Substitutions in a nanobody modelled against a Gloeothece MPN domain

The starting design was a nanobody that sat with all three CDRs against a largely helical face of its target, the MPN domain of the UPF0758 protein PCC7424_2073 from Gloeothece citriformis.

Target sequence: VEINDPVSAVAALSHDLMWQNQERFAIVLLNVKNQIIGTKLISIGTATETLVHPREIFREVLKQGATKLIIGHNHPSGNVAPSQEDIDLTEQLLKAATFLNFPLLDHLILGNGNHQSLRTVTDL

Starting nanobody: QVQLVESGGGLVQPRGSLRLSCAASGFTSDILIISWYRQAPGKEREMVSTIGMDIDKTNYSDSVKGRFTISRDNAKNTVYLHMNSLKPEDTAVYYCNAVADRGSPWGQGTQVTVSS

Backbone model:
Amino acid sequence: VEINDPVSAVAALSHDLMWQNQERFAIVLLNVKNQIIGTKLISIGTATETLVHPREIFREVLKQGATKLIIGHNHPSGNVAPSQEDIDLTEQLLKAATFLNFPLLDHLILGNGNHQSLRTVTDL
Amino acid sequence: QVQLVESGGGLVQPRGSLRLSCAASGFTSDILIISWYRQAPGKEREMVSTIGMDIDKTNYSDSVKGRFTISRDNAKNTVYLHMNSLKPEDTAVYYCNAVADRGSPWGQGTQVTVSS
């Protein structure tokens, strides 16, 4: 499956994220042709926070031989507005991805059939 | 958690040199990269240079390439920014930042002033 817009990225992440009652973080790993080579659930959090470790994400990128990355998490409430913590995490991961010369294409928030891209509020 | 402390800032004449230090403490094995940023009065904070803590890779902004060198001493958990050929435009507060497994802390900043 090729990822070329936010809707296709949402579809790829929805199985792990869209309807879950806890916050989860997942990644979509892409090859140079934007074809999905894997998806992986990274963490399951509590109602108040989800712990995401940058080293775990980039370790998985290297292990799978991916060339591009999309990340996503869900808000069980269905309110997909980004929190400041979501913005901060996105900027943190973008710094690492830029350093590694490895495109982080988007960070998507999913919930109850809705989605929001962090591209409009971050440097993505 | 990781804590960062910058030092080494000061007043220097144009074409002078200065070395900044970013000392890391706490869970330093969790750090992926350390970056230097700077912020001049009335301007946005901008990246200056980044170094990998476990990989042999460095990056520089175009404005400092060839003049600044980033290095690390892992035994001391310290990252250095060697600044040469300083210009008045380099005047700013310099901050270090880490990307680590838990959080992305900033240091308090150290002032560098290059006299006009």

Numbering is sequential along each chain and follows no antibody scheme. All structures were computed, and each change in binding reflects how a prediction rated the variant's interface, with nothing measured.

The binder's I33, T50, I55, K57 and N59 gathered around the target's F99. Target R55 formed a salt bridge with binder D54 and hydrogen bonds with binder I31 and D101, while CDR3 ran past target Q92 and held it through the backbone of A100 and G103. Each variant was built on the best design so far, the incumbent, and compared with it.

The first variant combined T50I in CDR2 with R102S in CDR3. T50 had rested against target F99, and R102 had no lasting partner. The pair ranked worse, and the nanobody could not be placed reliably. Isoleucine may have fitted poorly beside the ring, but its effect could not be separated from the loss of the arginine.

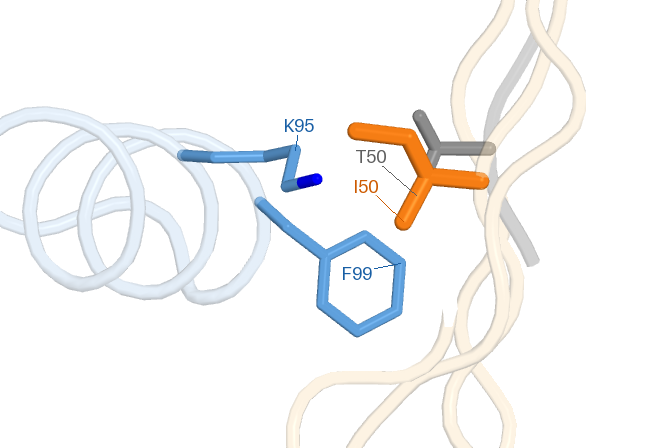
T50I beside target K95 and F99, with the old side chain in gray, the new one in orange and target residues in blue. Dashes in these pictures mark polar contacts in a single prediction; the text goes by what most predictions agree on, which may be fewer bonds.

G52I and D54G came together in CDR2, where G52 had grazed target F99 and D54 had paired with target R55. The modelled interaction got weaker. No dependable pose emerged, though removing a charge partner and putting a branched side chain in a glycine's place were both plausible costs.

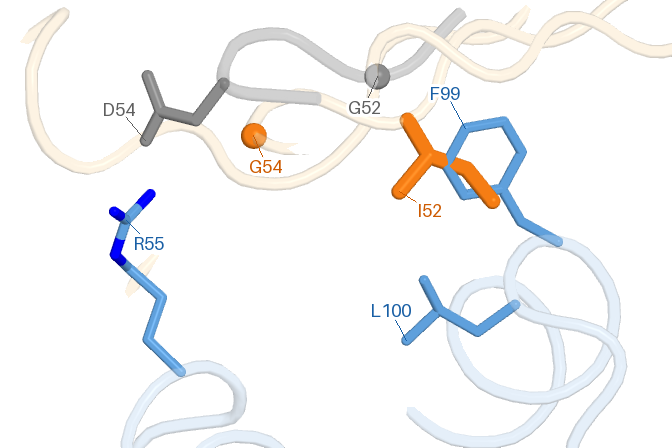
G52I and D54G overlaid on the earlier pose, near target R55, F99 and L100.

Further along CDR2, K57I and T58W replaced a lysine that lay against target F99 and a threonine that scarcely reached it. This variant underperformed in silico, and its position on the target was uncertain. Simply adding hydrophobic bulk near that ring was apparently not enough.

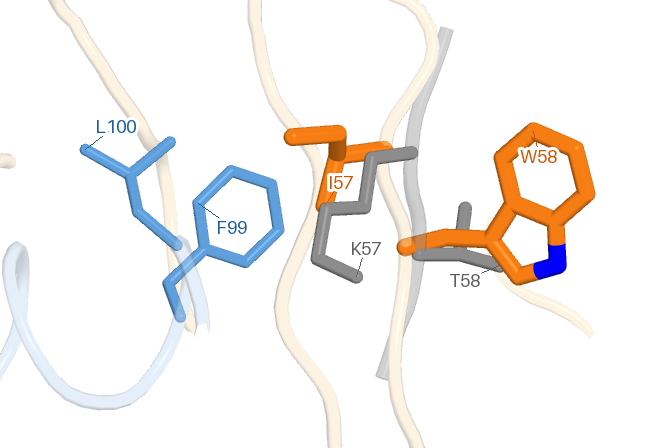
K57I and T58W overlaid on the earlier pose, beside target F99 and L100.

Next came S29G in CDR1 with D101F in CDR3. S29 had brushed target R55, while D101 had touched target H53 and R55 and hydrogen-bonded to the latter's backbone. The variant ranked far better and became the incumbent. The pose shifted, with F101 lodged among the target's I42, P54, I57, I71 and L93, and G29 just reaching target H53 and P54. Binder I55 moved from target F99 to F58 and L100, and binder I31 and N97 lost their hydrogen bonds to the target. Burying an aromatic ring in a hydrophobic pocket, which would not welcome aspartate, seemed the likeliest reason, although neither substitution was tested alone.

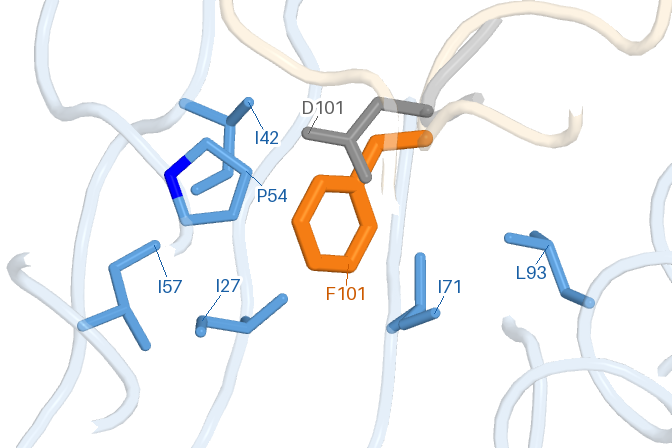
D101F among target I27, I42, P54, I57, I71 and L93, with the old binder superposed on the new pose.

I33L changed a CDR1 residue that had contacted target A96, F99 and L100. The modelled interaction got stronger, and the substitution was kept. Leucine retained A96 and F99 and found no new partner, so the contacts did not explain the gain. Branching further from the backbone may have let it sit more comfortably against the helix.

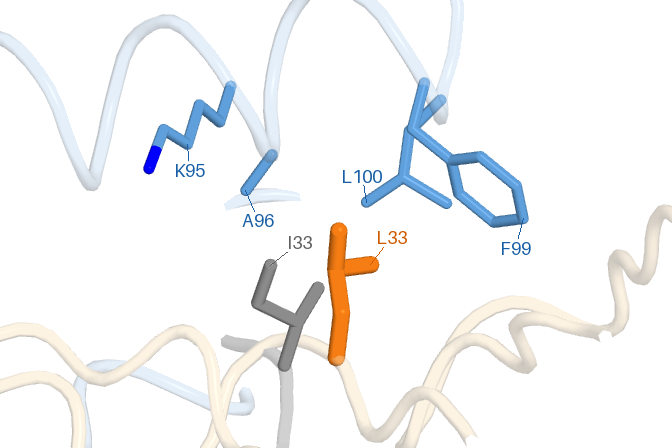
I33L against target K95, A96, F99 and L100.

In CDR2, I51T replaced a residue with only a glancing contact to target F99. It outperformed the incumbent in silico and was carried forward. Threonine was equally marginal at the interface, but target R55 now made a salt bridge with binder D54 and hydrogen bonds with framework N74 and N77. The benefit was probably indirect, perhaps a small adjustment of CDR2 that arranged these polar groups around the arginine.

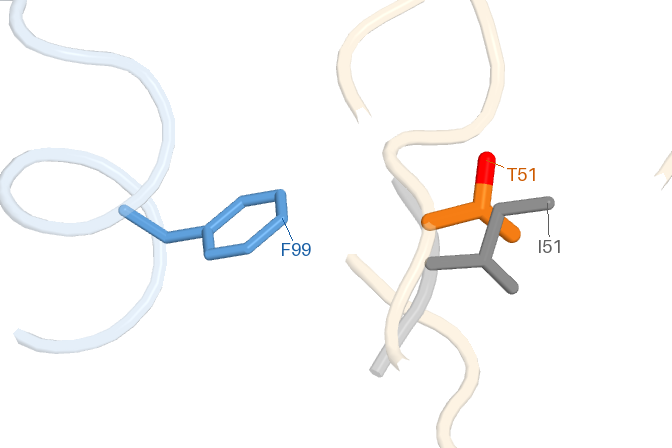
I51T near target F99.

K57L and F101L were then tried together. K57 had lain along target F99 and L100 and hydrogen-bonded to the F99 backbone, while F101 now sat against target F25, P54, I71 and L89. The pair was expected to reduce affinity sharply, and no trustworthy pose was found. Leucine could neither supply lysine's hydrogen bond nor fill the space of a phenyl ring, so either loss could have mattered.

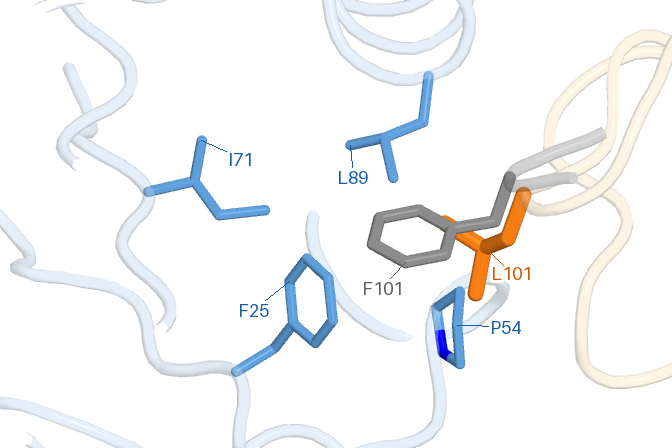
F101L overlaid on the earlier pose, among target F25, P54, I71 and L89.

T28I altered a CDR1 position at the fringe of target R55. The ranking was essentially unchanged, and the incumbent stayed. Isoleucine made the same faint contact, suggesting that the interface depended little on this side chain.

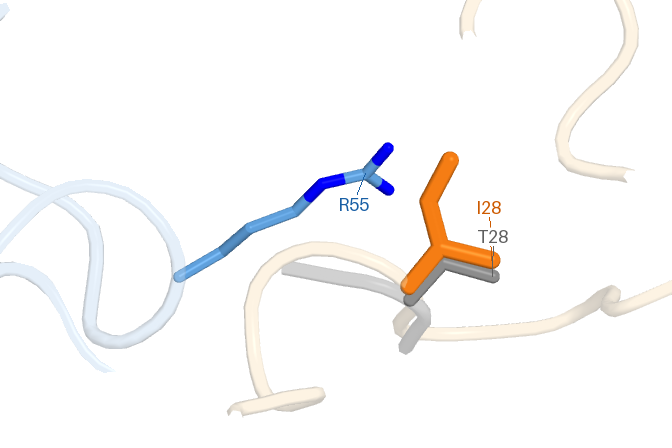
T28I near target R55.

In CDR3, A98Q and A100Y enlarged two alanines. A98 had skimmed target Q92, and the backbone of A100 had hydrogen-bonded to it. The modelled interaction got much weaker. The nanobody adopted a different pose, with both new residues making backbone hydrogen bonds to target R119 and Y100 leaning on target L105. The larger side chains probably could not both be accommodated where the loop had passed Q92.

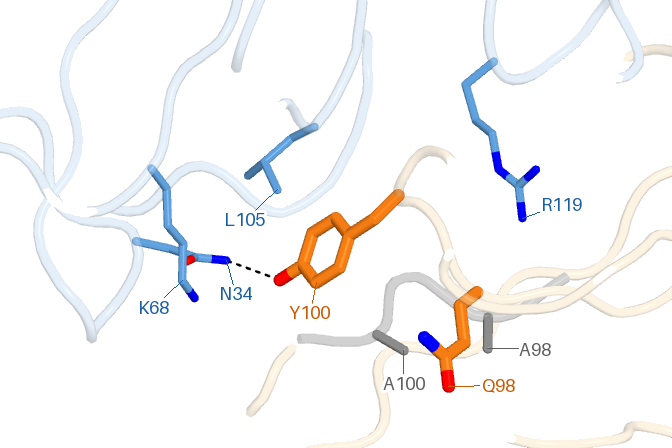
A98Q and A100Y with target N34, K68, L105 and R119, the old binder superposed on the new pose.

V99F put a ring on the CDR3 residue between those alanines, where valine had rested on target Q92. It ranked far worse. With no reliable placement to inspect, crowding against the target helix was only a reasonable guess.

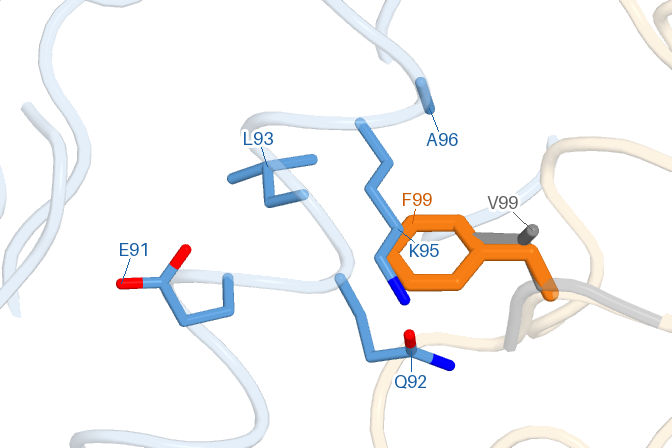
Binder V99F overlaid on the earlier pose, beside target E91, Q92, L93, K95 and A96.

Back in CDR1, I31W replaced an isoleucine that only just met target R55. The variant underperformed badly in silico and had no well-defined pose. Tryptophan may have been too large for the space or disturbed the loop, since a light contact need not mean there is room to grow.

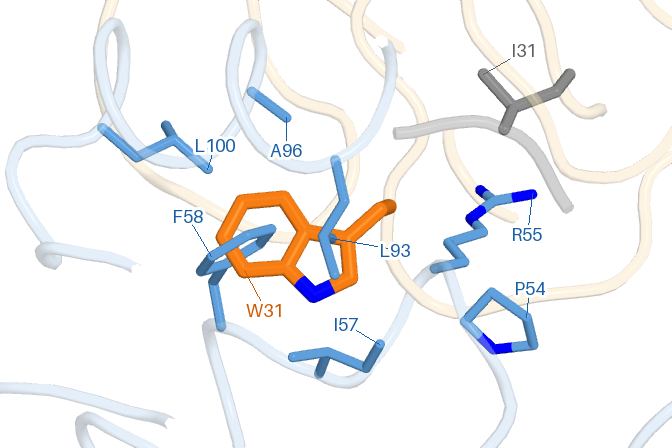
I31W overlaid on the earlier pose, near target P54, R55, F58, L93 and L100.

L32F and L33I changed adjacent CDR1 leucines. L32 had nestled against target P54, L93 and A96, and L33 in this incumbent reached target A96, F99 and L100. A large reduction in affinity was expected. In a shifted pose, F32 touched target P54, R55, A96 and L100 but not L93, I33 kept only F99, and binder G29 lost its backbone-to-backbone hydrogen bond with target R55. The ring may have levered CDR1 out of place, though the isoleucine could have contributed.

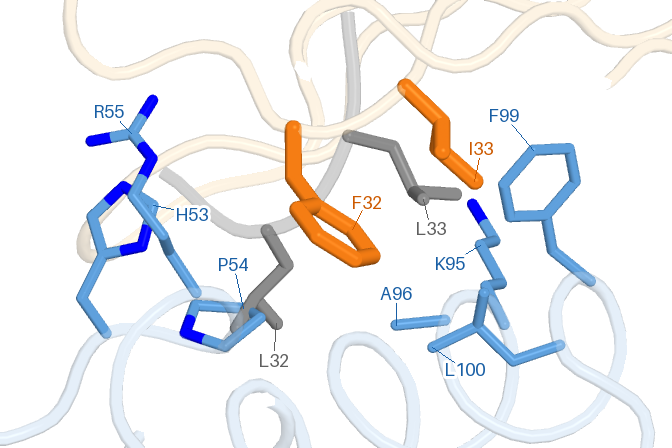
L32F and L33I with target P54, R55, A96, F99 and L100.

L33I alone then restored the original residue where leucine touched target A96, F99 and L100. It ranked worse, though less severely than the double substitution, implying an added cost from L32F. Isoleucine did not reach L100, and binder K57 lost its hydrogen bond to the target F99 backbone. Because leucine had earlier been preferred even without touching L100, side-chain shape seemed a better explanation than that particular contact.

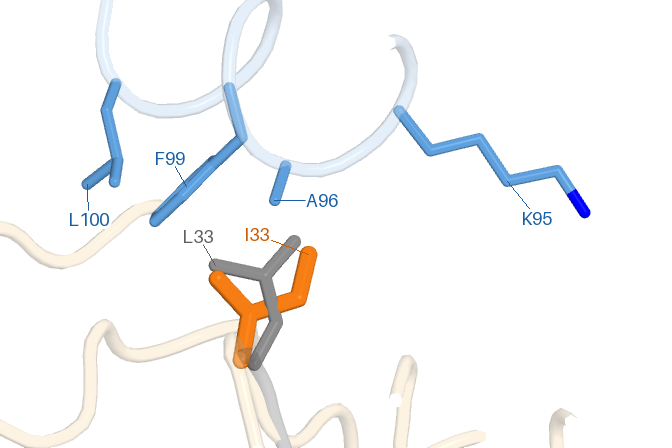
L33I against target K95, A96, F99 and L100.

T50S was paired with R102H. T50 still lay against target F99, and R102 by now formed a salt bridge with target E23 and leaned on target I44. The modelled interaction became far weaker. Serine kept the F99 contact, but histidine had no stable partner, and binder K57 and G103 lost their hydrogen bonds to the target. A shorter, mostly neutral histidine was probably a poor stand-in for arginine, although serine may have shared the blame.

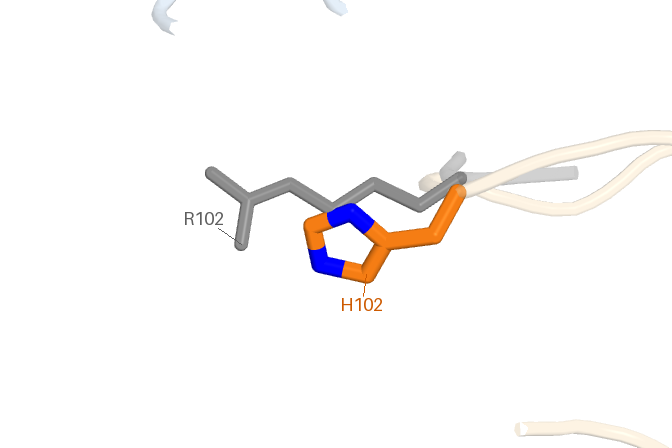
R102H with the old binder superposed on the new pose and no target residue near enough to draw.

G29R added a long, charged side chain to the CDR1 glycine whose backbone bonded to that of target R55. Predicted affinity stayed about level, so glycine was retained. Arginine preserved that bond and also lay against target H53 and hydrogen-bonded to it, while framework N74 lost its bond to R55. The gains and losses may have cancelled, or the backbone may have been what mattered here.

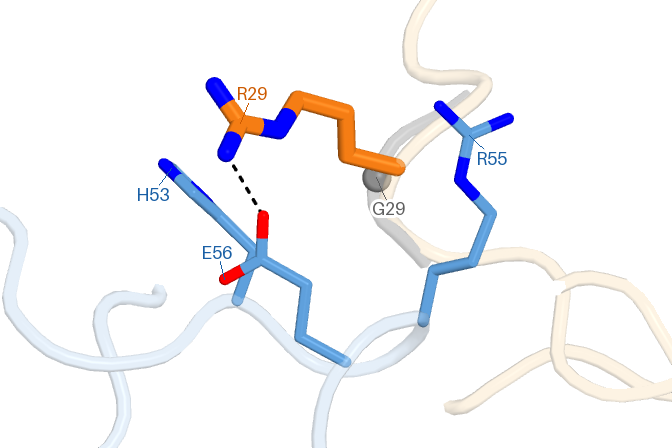
G29R beside target H53, R55 and E56.

I55W enlarged the CDR2 residue seated against target F58, R59 and L100. It ranked much worse. Tryptophan kept F58 and L100 and traded R59 for R55, but in CDR3, A100 lost its hydrogen bond to target Q92 and R102 its salt bridge to target E23. The extra bulk seemed to be accommodated at the expense of the other side of the interface.

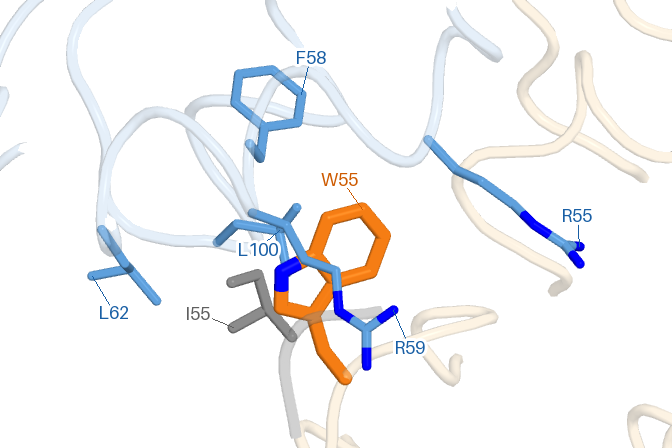
I55W among target R55, F58, R59, L62 and L100.

A100Q changed only the CDR3 alanine whose backbone bonded to target Q92. The variant underperformed by a wide margin in silico. Glutamine merely grazed Q92, the backbone bond was gone, and binder K57 also lost its hydrogen bond to target F99. Together with the earlier variant carrying tyrosine here, this suggested that a small side chain let the backbone approach closely.

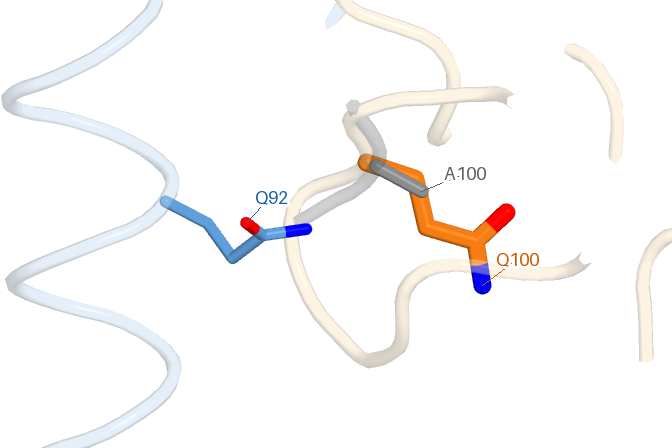
A100Q beside target Q92.

T50N placed an amide where the CDR2 threonine met target F99. It was expected to reduce affinity greatly. Asparagine still touched the ring, but the pose shifted and binder L32 came away from target P54 and L93. Threonine's compact, branched shape may have helped seat the nanobody. The isoleucine and serine variants were consistent with that, though each carried another substitution.

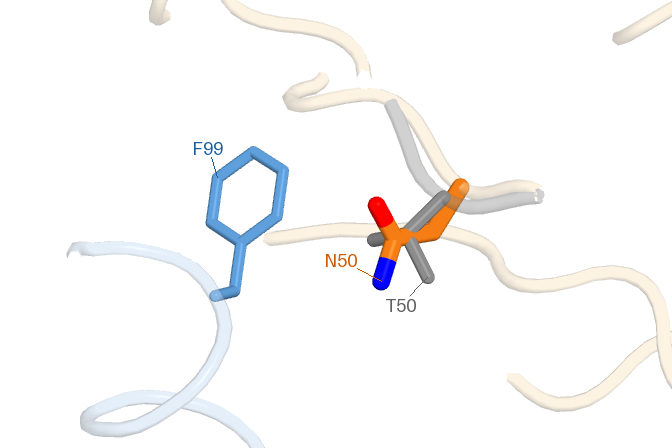
T50N beside target F99, with the old binder superposed on the new pose.

The best design overall carried S29G, I33L, I51T and D101F. It ranked far better than the start, and its interface was predicted with confidence.

Final nanobody: QVQLVESGGGLVQPRGSLRLSCAASGFTGDILLISWYRQAPGKEREMVSTTGMDIDKTNYSDSVKGRFTISRDNAKNTVYLHMNSLKPEDTAVYYCNAVAFRGSPWGQGTQVTVSS

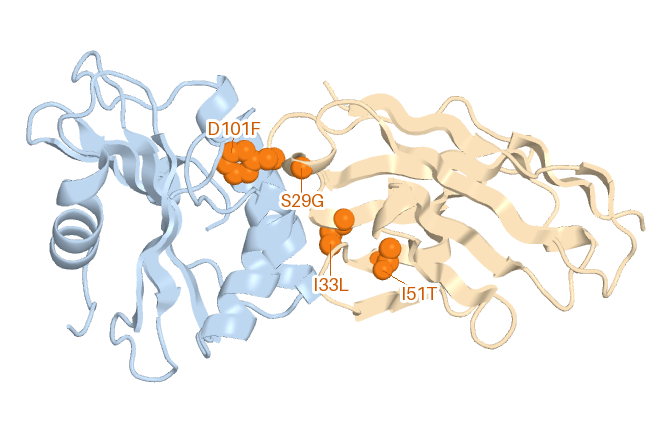
The whole final complex, with the target in pale blue, the binder in pale orange and side chains that differ from the start as orange spheres.

The predictions favored a binder with hydrophobic side chains of closely matched size. These were a phenylalanine at 101 for the target pocket of F25, P54, I71 and L89, leucines at 32 and 33 along the target helix bearing L93, A96 and F99, and an isoleucine at 55 against target F58 and L100. Around target F99, they favored keeping binder T50 and K57, the lysine offering both an aliphatic stem and a hydrogen bond donor.

The favored polar contacts were an acid at binder 54 facing target R55 and R59, framework N74 and N77 bonding to R55, and an arginine at binder 102 reaching target E23. Threonine at binder 51 appeared to support the network around R55 indirectly. Backbone bonds from binder G29 to target R55, and from binder A100 and G103 to target Q92, completed the interface. Binder positions 28 and 29 tolerated isoleucine and arginine without benefit. The predictions argued against large aromatics at binder 31, 32, 55 and 99, against enlarging A100, and, less directly, against giving up the charged side chains at 54, 57 and 102.